# A Helical Minibinder on a Gene Transfer Agent Family Protein

## The two chains and the site

The target was a bacterial gene transfer agent family protein, possibly one domain of it. The binder was an 86-residue helical minibinder. Every structure and binding outcome below was computed, and none was measured in a laboratory.

Target sequence: MRDARIELDWADGTYSFRLAWSQLAELQEKCDAGPYVVLDRLRTHQWRVEDISSVIRIGLIGGGLEPAKALILTRRYVEDRPPLESVAYAVGILTAGLMGAPDEPLGEGEAPSPSETASTISPTENSGLAPSTEPEPQ

Starting binder sequence: GLTPRQAMVRLVLKFLRFAARVNRGDIRLSPEEMEIFEMASDVFMEPVDDNDWLSDAVDRAGARDPSLRRAYEREMREWRERKAAR

Here is the predicted structure of the unmutated complex.
């Protein structure tokens, strides 16, 4: 089973979010709806503002952030901003909590190798960038 | 740092790359997990009817980081092609 932890570029940096079982239970209390219902509300534009802010705030705390800091960040970057800027983040965090996080690195332009602890000088793994389906001759 | 627009594109790209692995069979999802992922995909990959912020984010992120735009456009194109074939 994939881990519920997901790292995302958000707000002013990169943050870890996690909605494990206890965080999902807290979310359910805050939203007065099961997590599946909350996800469907987010998808169908039937969300309450607390659906968005609670997913993000509780996710930050479950990811290890101190609760007072999570509240400050959520106020600044969610509640003080148009809600549509945060819906995708709430969906991503909740999806990871329900089915496990995507096993992908943060989205970068190239397809980076996962940093292996045994990184050797081997050119065979470094073809994440399509080195040339055809080197655009001209 | 990343600007908020770059961060948004990186979020979407993470899920696009995951979708590619699912479609290739590298990751197997249960029926319940697939349903959840498809609900998320409606937000990340099908926001076209009124999602100015994603289009704007791609344009502005691409101006600052062209390789990010190229990766996004490649993965989104492949996702759309795979979806059309289903």
């Amino acid at each position: 089973m994939r881990d519920a932890r997901i790292e995302l570029d958000w707000a002013d940096g990169t943050y870890s979010f996690r909605l494990a079982w206890s965080q999902l239970a807290e979310l359910q209390e805050k939203c007065d709806a099961g997590p599946y219902v909350v996800l469907d509300r987010l998808r169908t534009h039937q969300w309450r503002v607390e659906d968005i802010s609670s997913v993000i705030r509780i996710g930050l705390i479950g990811g290890g952030l101190e609760p007072a800091k999570a509240l400050i960040l959520t106020r600044r970057y969610v509640e003080d901003r148009p809600p549509l800027e945060s819906v995708a983040y709430a969906v991503g965090i909740l999806t990871a909590g329900l089915m496990g996080a995507p096993d992908e690195p943060l989205g970068e332009g190239e397809a980076p190798s996962p940093s292996e602890t045994a990184s050797t000088i081997s050119p065979t793994e470094n073809s994440g960038l399509a080195p040339s389906t055809e080197p655009e001759p001209q | 740092g990343l600007t908020p627009r770059q961060a948004m594109v990186r979020l979407v790209l993470k899920f696009l790359r995951f979708a590619a692995r699912v479609n290739r069979g590298d990751i197997r999802l249960s029926p319940e997990e697939m349903e959840i992922f498809e609900m998320a995909s409606d937000v990340f990959m099908e926001p076209v009817d009124d999602n100015d912020w994603l289009s704007d984010a791609v344009d502005r992120a691409g101006a600052r980081d062209p390789s990010l735009r190229r990766a996004y456009e490649r993965e989104m194109r492949e996702w759309r092609e795979r979806k059309a074939a289903r």

The site combined three kinds of surface. Target helices offered a largely greasy face, including Y36, L39, A88, Y89, V91, T95, L98 and M99, with the charged D40 and R43 at its edge. A strand supplied I6, L8 and D9. Loops added P102 and the acidic D103 and E104.

In the starting model, binder helix 1 ran past the strand and the acidic loop, using M8, L11, F15 and F18 for greasy contact and R10, K14, R17 and R21 for polar contact. Binder helix 2 covered the target's helices with I36, M39, A40, V43 and F44. Each variant below changed the current lead, which at first was this starting design.

## The helix 2 face and the middle of helix 1

E35->A/M39->H in the binder is expected to lower affinity for the target by a wide margin, so the starting design remained the current lead. Both residues sat on helix 2. E35 had hydrogen-bonded to target Y36 and packed against it, while M39 had lain across target Y36, L39, D40 and R43. The model could not place the variant reliably. Histidine is more polar than methionine and may suit this spot less well, but the paired swaps leave the blame undivided.

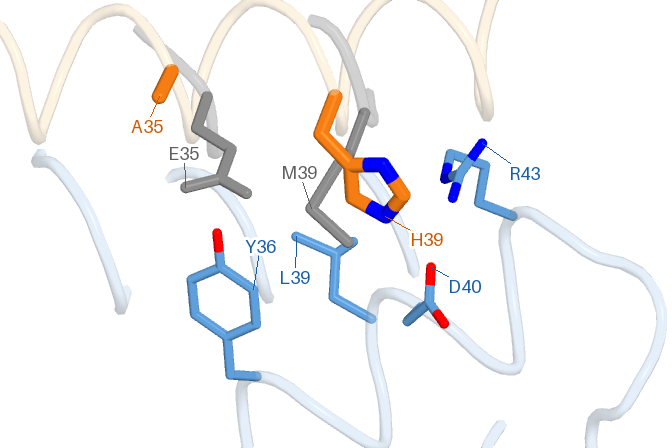
Close-up of M39->H and E35->A, with old side chains in gray, new ones in orange and target residues Y36, L39, D40 and R43 in blue. Only one of the repeated predictions is pictured each time, with dashes for its possible hydrogen bonds; some don't hold up in repeat predictions, and the text doesn't count them.

It seems that the L13->A/L29->A variant binds the target far less strongly than the current lead, which was kept. L13, on helix 1, had packed against target G107; L29, in the loop before helix 2, had only grazed target R2. No trustworthy pose came back. Alanine is much smaller than leucine, so lost greasy bulk is a plausible cause, though the result does not say at which position.

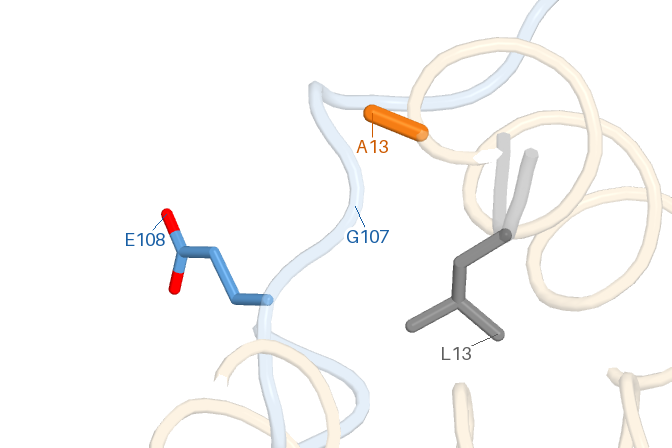
Close-up of L13->A beside target residues G107 and E108.

F44->M is predicted to render the binder far less potent at binding the target, and the lead did not change. F44, on helix 2, had packed on target A88, V91 and G92. With methionine there, the predicted complex lost its reliable placement. Methionine is greasy too, so greasiness alone was apparently not enough at this position. This was a single swap, so the effect belongs to position 44.

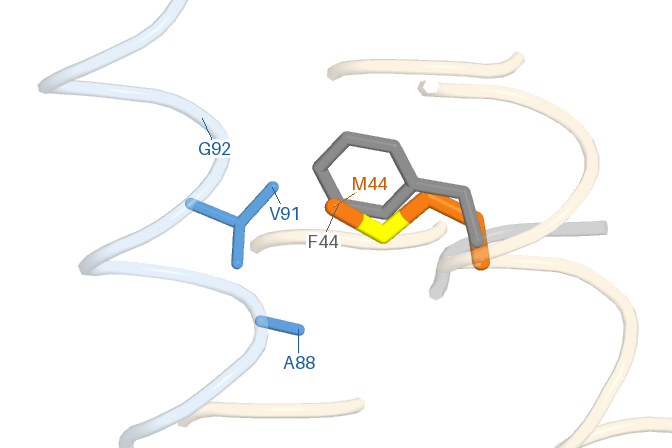
Close-up of F44->M beside target residues A88, V91 and G92.

## Helix 1 along the strand and the acidic loop

K14->Y/R17->Y in the binder is expected to lower affinity for the target, and the lead was retained. Both side chains had hydrogen-bonded to the target's backbone, K14 at E104 and R17 at E108, and K14 had also packed on I6. In the shifted pose, Y14 packed on target L8 and Y17 on A130. Binder E46 gained a hydrogen bond to target H45, but M8 lost Y89, and F15 lost I6 and G92. Removing two positive charges near an acidic stretch probably hurt.

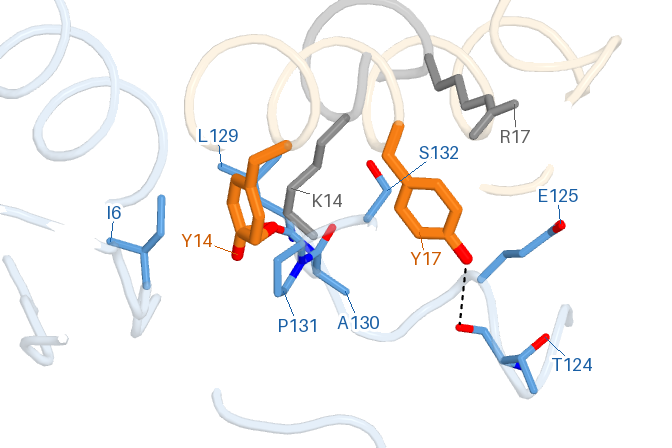
Close-up of K14->Y and R17->Y near target residues I6, T124, E125, L129, A130, P131 and S132.

It seems that the M8->S/E35->Y variant binds the target far less strongly than the current lead, in the model's estimate, and it was not carried forward. M8, on helix 1, had packed on target A88 and Y89; S8 made only slight contact with Y89. On helix 2, Y35 held no lasting contact where E35 had engaged Y36. The pose moved, and A7 lost D9 while K14 and F15 both lost I6. Serine is small and polar, a likely poor stand-in for methionine on a greasy patch, but E35->Y may have contributed.

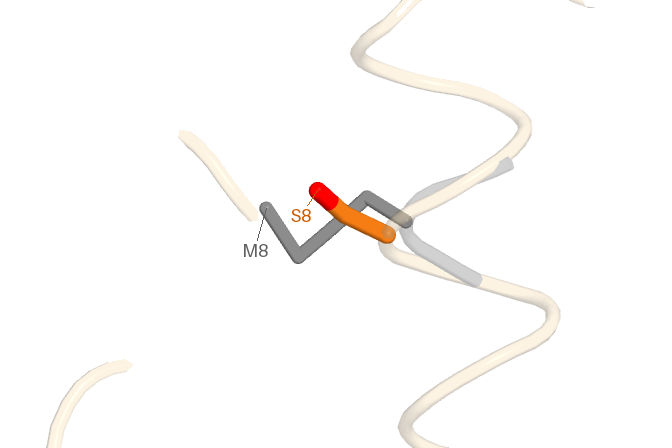
Close-up of M8->S, with no target residue near enough to be drawn.

R10->L/R17->Q is predicted to render the binder far less potent at binding the target, leaving the lead as it was. R10, on helix 1, had formed a salt bridge with target D9 and packed on D9 and G107. R17 had hydrogen-bonded to the backbone of E108. The variant gave no dependable pose. Leucine carries no charge to pair with D9, which may explain much of the loss, although R17 changed as well.

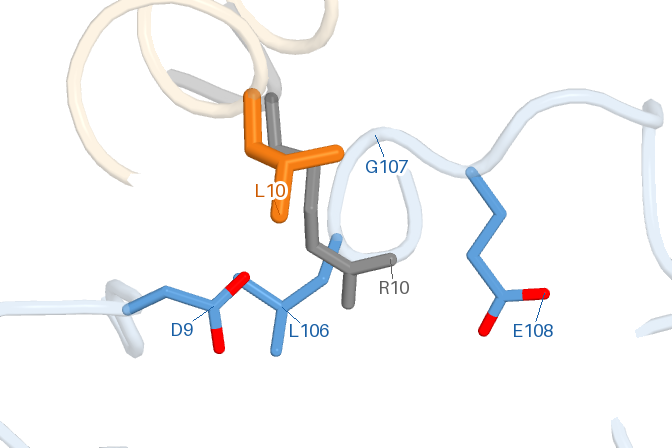
Close-up of R10->L beside target residues D9, L106, G107 and E108.

## The greasy patch and the polar positions around it

V43->Y/L68->Q in the binder is expected to lower affinity for the target sharply, so the lead stood. On helix 2, V43 had packed on target R43, A88 and V91; Y43 kept those neighbors and added V87. On helix 4, L68 had packed on target G109, and Q68 made no lasting contact. The pose shifted, M8 lost Y89, and D42 no longer packed on R43. Tyrosine's extra bulk may have disturbed the fit, but the paired swaps prevent a firm assignment.

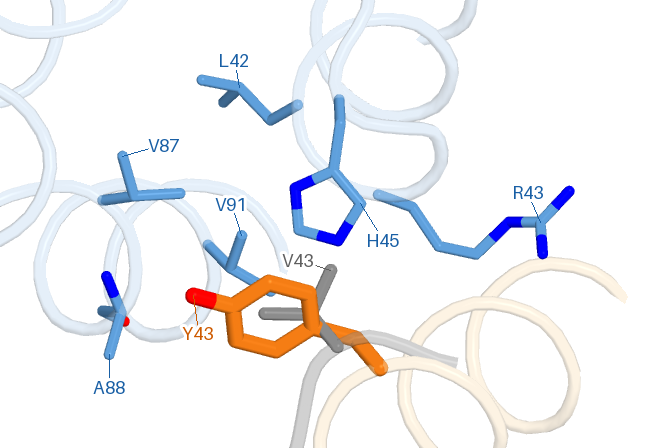
Close-up of V43->Y beside target residues L42, R43, H45, V87, A88 and V91.

It seems that the E33->I/F44->M variant binds the target far less strongly than the current lead, again by prediction, and the lead was unchanged. E33, near the start of helix 2, had formed a salt bridge with target R2 and packed on M99. F44 had covered A88, V91 and G92. The model found no convincing placement. F44->M had already failed alone against the same lead, so this variant says little about E33.

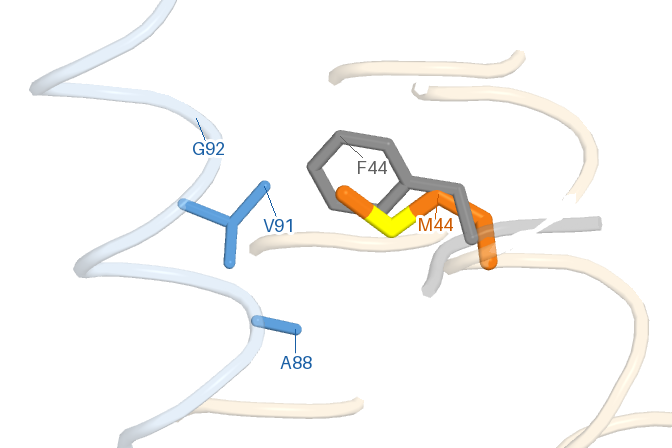
Close-up of F44->M, from the variant that also carried E33->I, beside target residues A88, V91 and G92.

R17->I/E33->L is predicted to render the binder far less potent at binding the target, and it was set aside. R17 had reached the backbone of target E108, and E33 had paired with R2 while packing on M99. With both replaced, the pose could not be trusted. Isoleucine and leucine side chains cannot make such polar contacts, a probable reason for the loss, though the two positions cannot be separated.

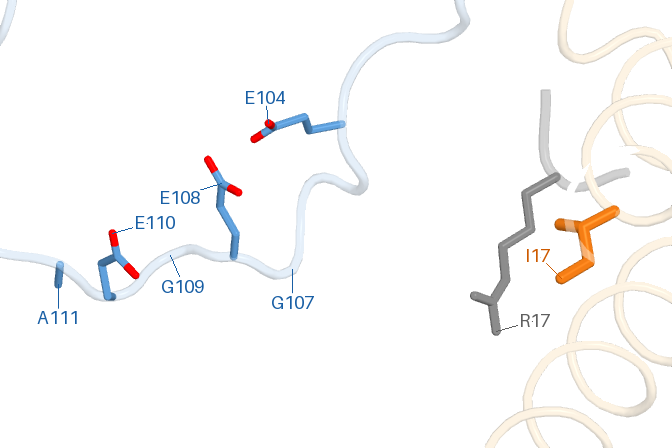
Close-up of R17->I near target residues E104, G107, E108, G109, E110 and A111.

## Helix 1 at D9 and at the M99 to P102 turn

R10->Y in the binder is expected to lower affinity for the target greatly, so the lead held. The original arginine had paired with target D9 and packed on D9 and G107. With tyrosine, no confident arrangement emerged. Tyrosine is normally uncharged and cannot replace the salt bridge, which probably mattered. Here R10 was the only residue changed.

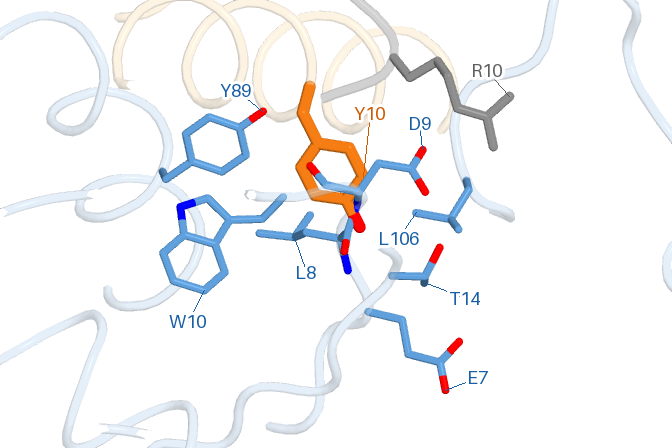
Close-up of R10->Y near target residues E7, L8, D9, W10, T14, Y89 and L106.

It seems that the F18->Y variant binds the target about as strongly as the current lead, in the computed ranking, and the lead kept its phenylalanine. F18, on helix 1, had packed on target M99 and P102. Y18 kept both contacts and added a hydrogen bond to target R2, while the pose shifted. Tyrosine retains an aromatic ring, which may be why the swap was tolerated.

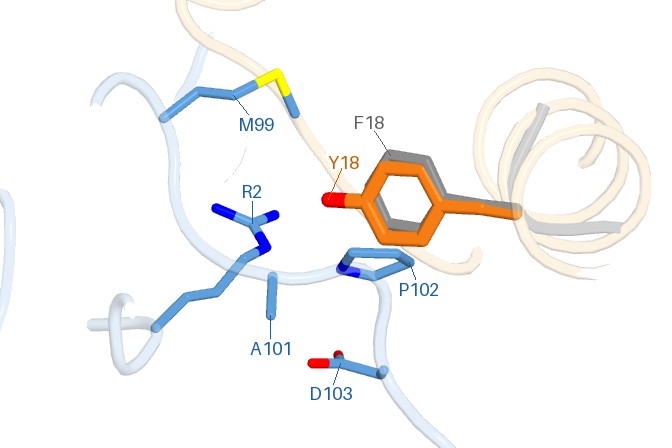
Close-up of F18->Y near target residues R2, M99, A101, P102 and D103.

## Both ends of the helix pair

L2->F/M39->F is predicted to render the binder far less potent at binding the target, and the lead was not replaced. In the leading loop, F2 still packed on target D9, as L2 had. On helix 2, F39 kept L39 and R43 but lost Y36 and D40, and the pose moved. Phenylalanine is stiffer than methionine, so it may have adapted less well to this mixed surface, though L2->F cannot be excluded.

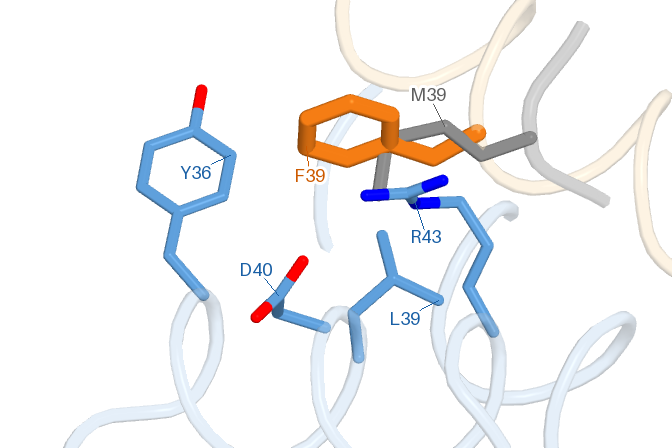
Close-up of M39->F beside target residues Y36, L39, D40 and R43.

E33->V/F44->Y in the binder is expected to lower affinity for the target by a large amount, and the lead stayed in place. E33 had paired with R2 and packed on M99; F44 had packed on A88, V91 and G92. The predicted complex had no reliable pose. Tyrosine keeps the ring but adds a polar group, perhaps unwelcome on this greasy patch. The loss of E33 could also have contributed.

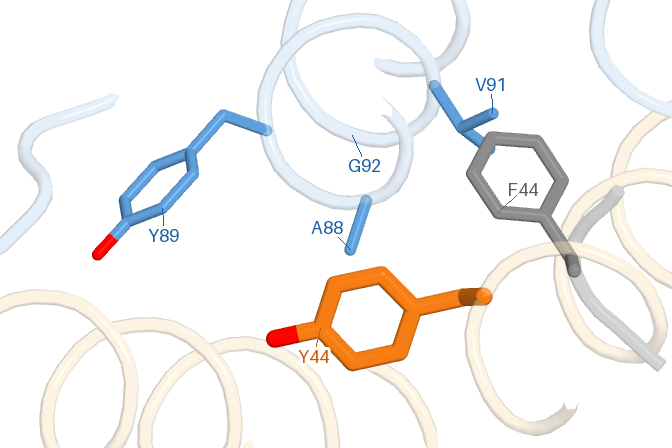
Close-up of F44->Y near target residues A88, Y89, V91 and G92.

## Position 35 and the outer faces

It seems that the E35->R variant binds the target more strongly than the current lead, according to the prediction, so it became the new lead. Glutamate on helix 2 had hydrogen-bonded to target Y36 and packed on it; R35 only brushed Y36 in a shifted pose. The listed contacts therefore do not explain the gain. The target has more acidic than basic residues, so a positive charge might help at longer range, but that is only a guess.

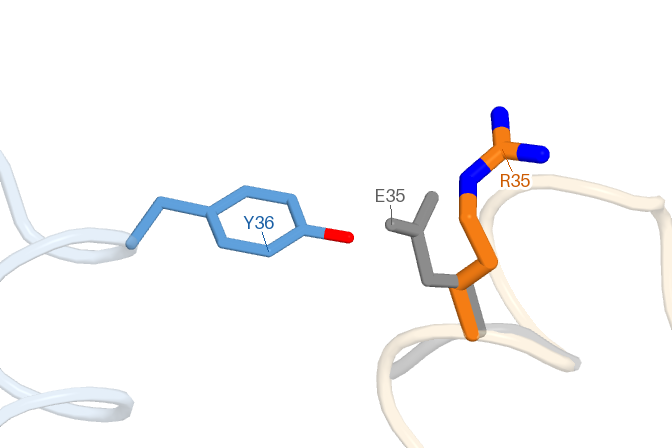
Close-up of E35->R beside target residue Y36.

E46->D/A85->R is predicted to render the binder neither more nor less potent at binding the target, and the E35->R lead was kept. Residue 46 sits on helix 2 and residue 85 near the end of helix 4. Neither made lasting contact with the target before or after, although the pose shifted. Little change is unsurprising when both swaps lie outside the contact surface.

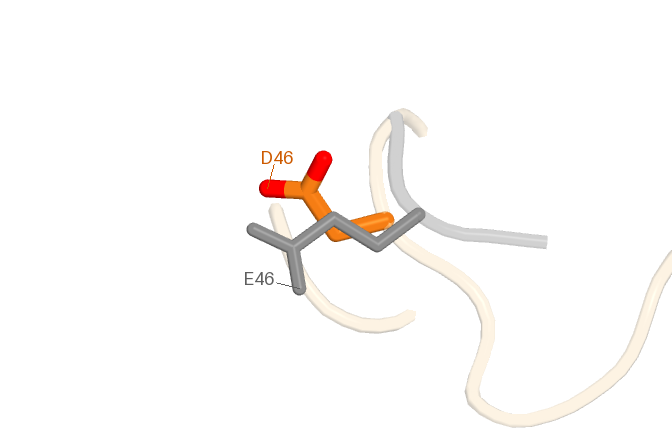
Close-up of E46->D, with no target residue near enough to be drawn.

A7->K/E33->Q in the binder is expected to raise affinity for the target, and this variant became the lead. On helix 1, A7 had packed only on target D9; K7 packed on D9 and W10 and hydrogen-bonded to the backbone of A11. On helix 2, Q33 gave up the salt bridge with R2 but still packed on M99 and hydrogen-bonded to its backbone. E46 gained a hydrogen bond to H45, whereas K14 lost P102 and its salt bridge with D103, and F15 lost I6. Lysine's positive charge probably suits the neighborhood of D9, but the gain belongs to the pair.

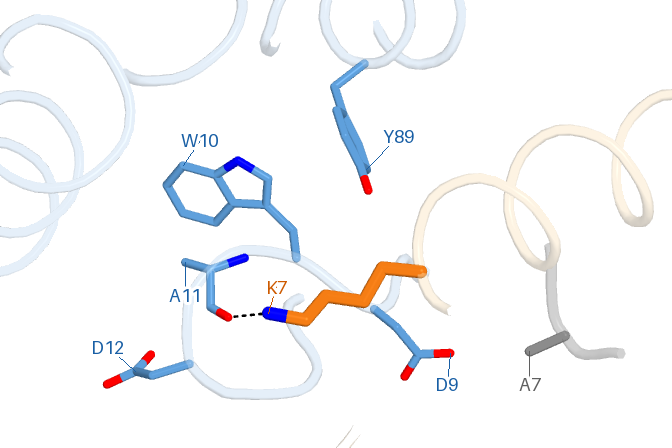
Close-up of A7->K beside target residues D9, W10, A11, D12 and Y89.

## The connecting loop and helix 2

It seems that the I27->Y/R28->W variant binds the target far less strongly than the current lead, by the model's reckoning, and the lead was preserved. Both residues lie in the loop between helices 1 and 2. I27 had touched target N126 lightly; Y27 instead grazed D103 and E104. Residue 28 made no lasting contact in either version. L29 gained M99 and I36 gained L39, but K7 lost W10, M8 lost Y89 and R10 no longer packed on D9. The bulky rings may have disturbed helix 1's placement, with neither swap singled out.

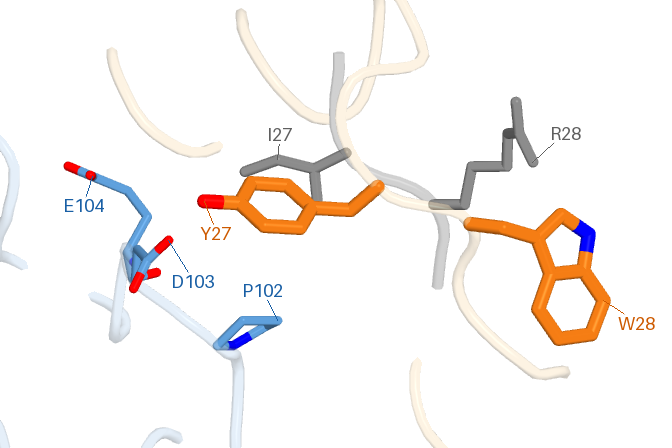
Close-up of I27->Y and R28->W near target residues P102, D103 and E104.

M34->R/P47->F is predicted to render the binder more potent at binding the target, and it took over as the lead. Both positions are on helix 2, and neither touched the target steadily before or after. The pose shifted and F44 lost its packing on A88. The contacts leave the improvement unexplained, and the pair cannot be divided.

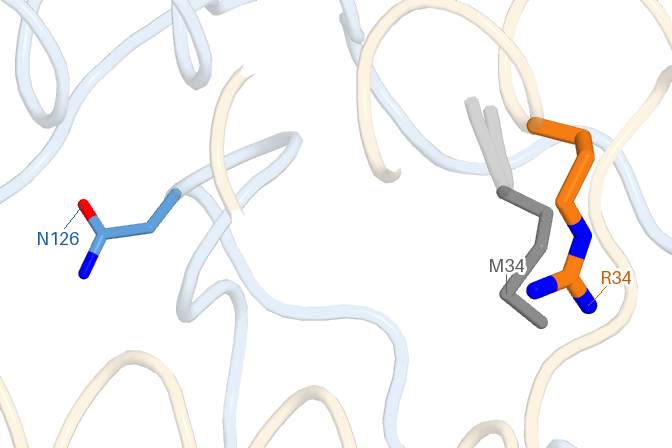
Close-up of M34->R near target residue N126.

Q33->E in the binder is expected to leave affinity for the target intact, so the lead kept glutamine. The swap restored the salt bridge with target R2 in place of the hydrogen bond to M99's backbone, and packing on M99 remained. F37 gained contact with M99, while I27 lost P102. Both side chains are polar and similar in size, which may explain why one could replace the other.

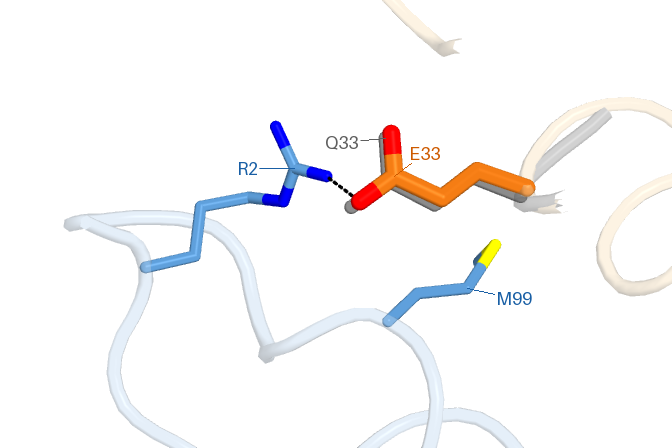
Close-up of Q33->E beside target residues R2 and M99.

## The complete interface

The best design overall carried A7->K, E33->Q, M34->R, E35->R and P47->F. It was predicted to bind far more strongly than the starting design, with a confident interface.

Final binder sequence: GLTPRQKMVRLVLKFLRFAARVNRGDIRLSPEQRRIFEMASDVFMEFVDDNDWLSDAVDRAGARDPSLRRAYEREMREWRERKAAR

In this model, R10 paired with target D9, D42 with R43, and R17 with E134. K7 and K14 hydrogen-bonded to the target's backbone at A11 and E7. F18 packed on P102, A130 and P131, while M8, L11, I36, M39, V43 and F44 covered greasy parts of the site. One blemish was binder R86, which lay close to the like-charged target R43.

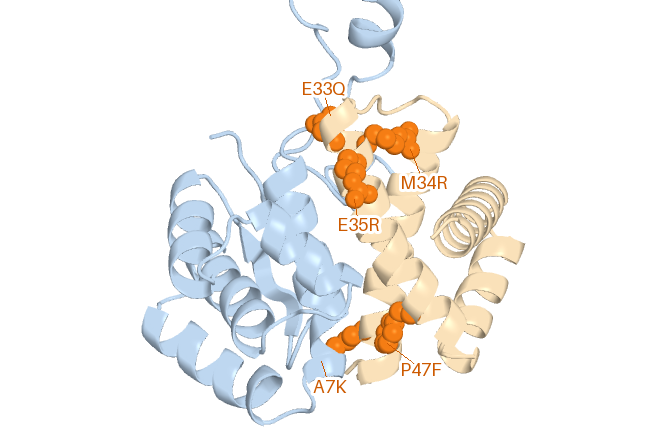
The whole final complex, with the target in pale blue, the binder in pale orange and side chains changed from the start shown as orange spheres.

## What this target wants from a binder

The predictions favor a helix 1 that meets D9 with positive charge. Arginine at position 10 has the clearest support, because tyrosine alone was strongly disfavored there. Lysine at 7 looks useful, though it arrived together with E33->Q. Keeping K14 and R17 also seems prudent, but every test of either involved another swap.

On the greasy helical face, the predictions favor phenylalanine at 44: methionine alone was poor, and tyrosine failed alongside another change. Methionine at 8 and 39 and valine at 43 are sensible to keep, with less certainty, since each was tested only in pairs. Position 18 accepted phenylalanine or tyrosine, which points to a need for an aromatic ring.

Position 33 worked about equally well with glutamine or glutamate in the later lead. Greasy replacements there appeared only in failed pairs, so they are best treated with caution. Arginine at 35 was favored on its own, even though its contacts do not show why. The gain from M34->R/P47->F is similarly unexplained and should be credited only to the pair.

What the predictions advise against is removing the charge at R10 or replacing F44 with another greasy side chain on the assumption that any will do. They also give reason to be wary of bulky rings in the loop at 27 and 28, and of shrinking L13, though those warnings rest on paired swaps.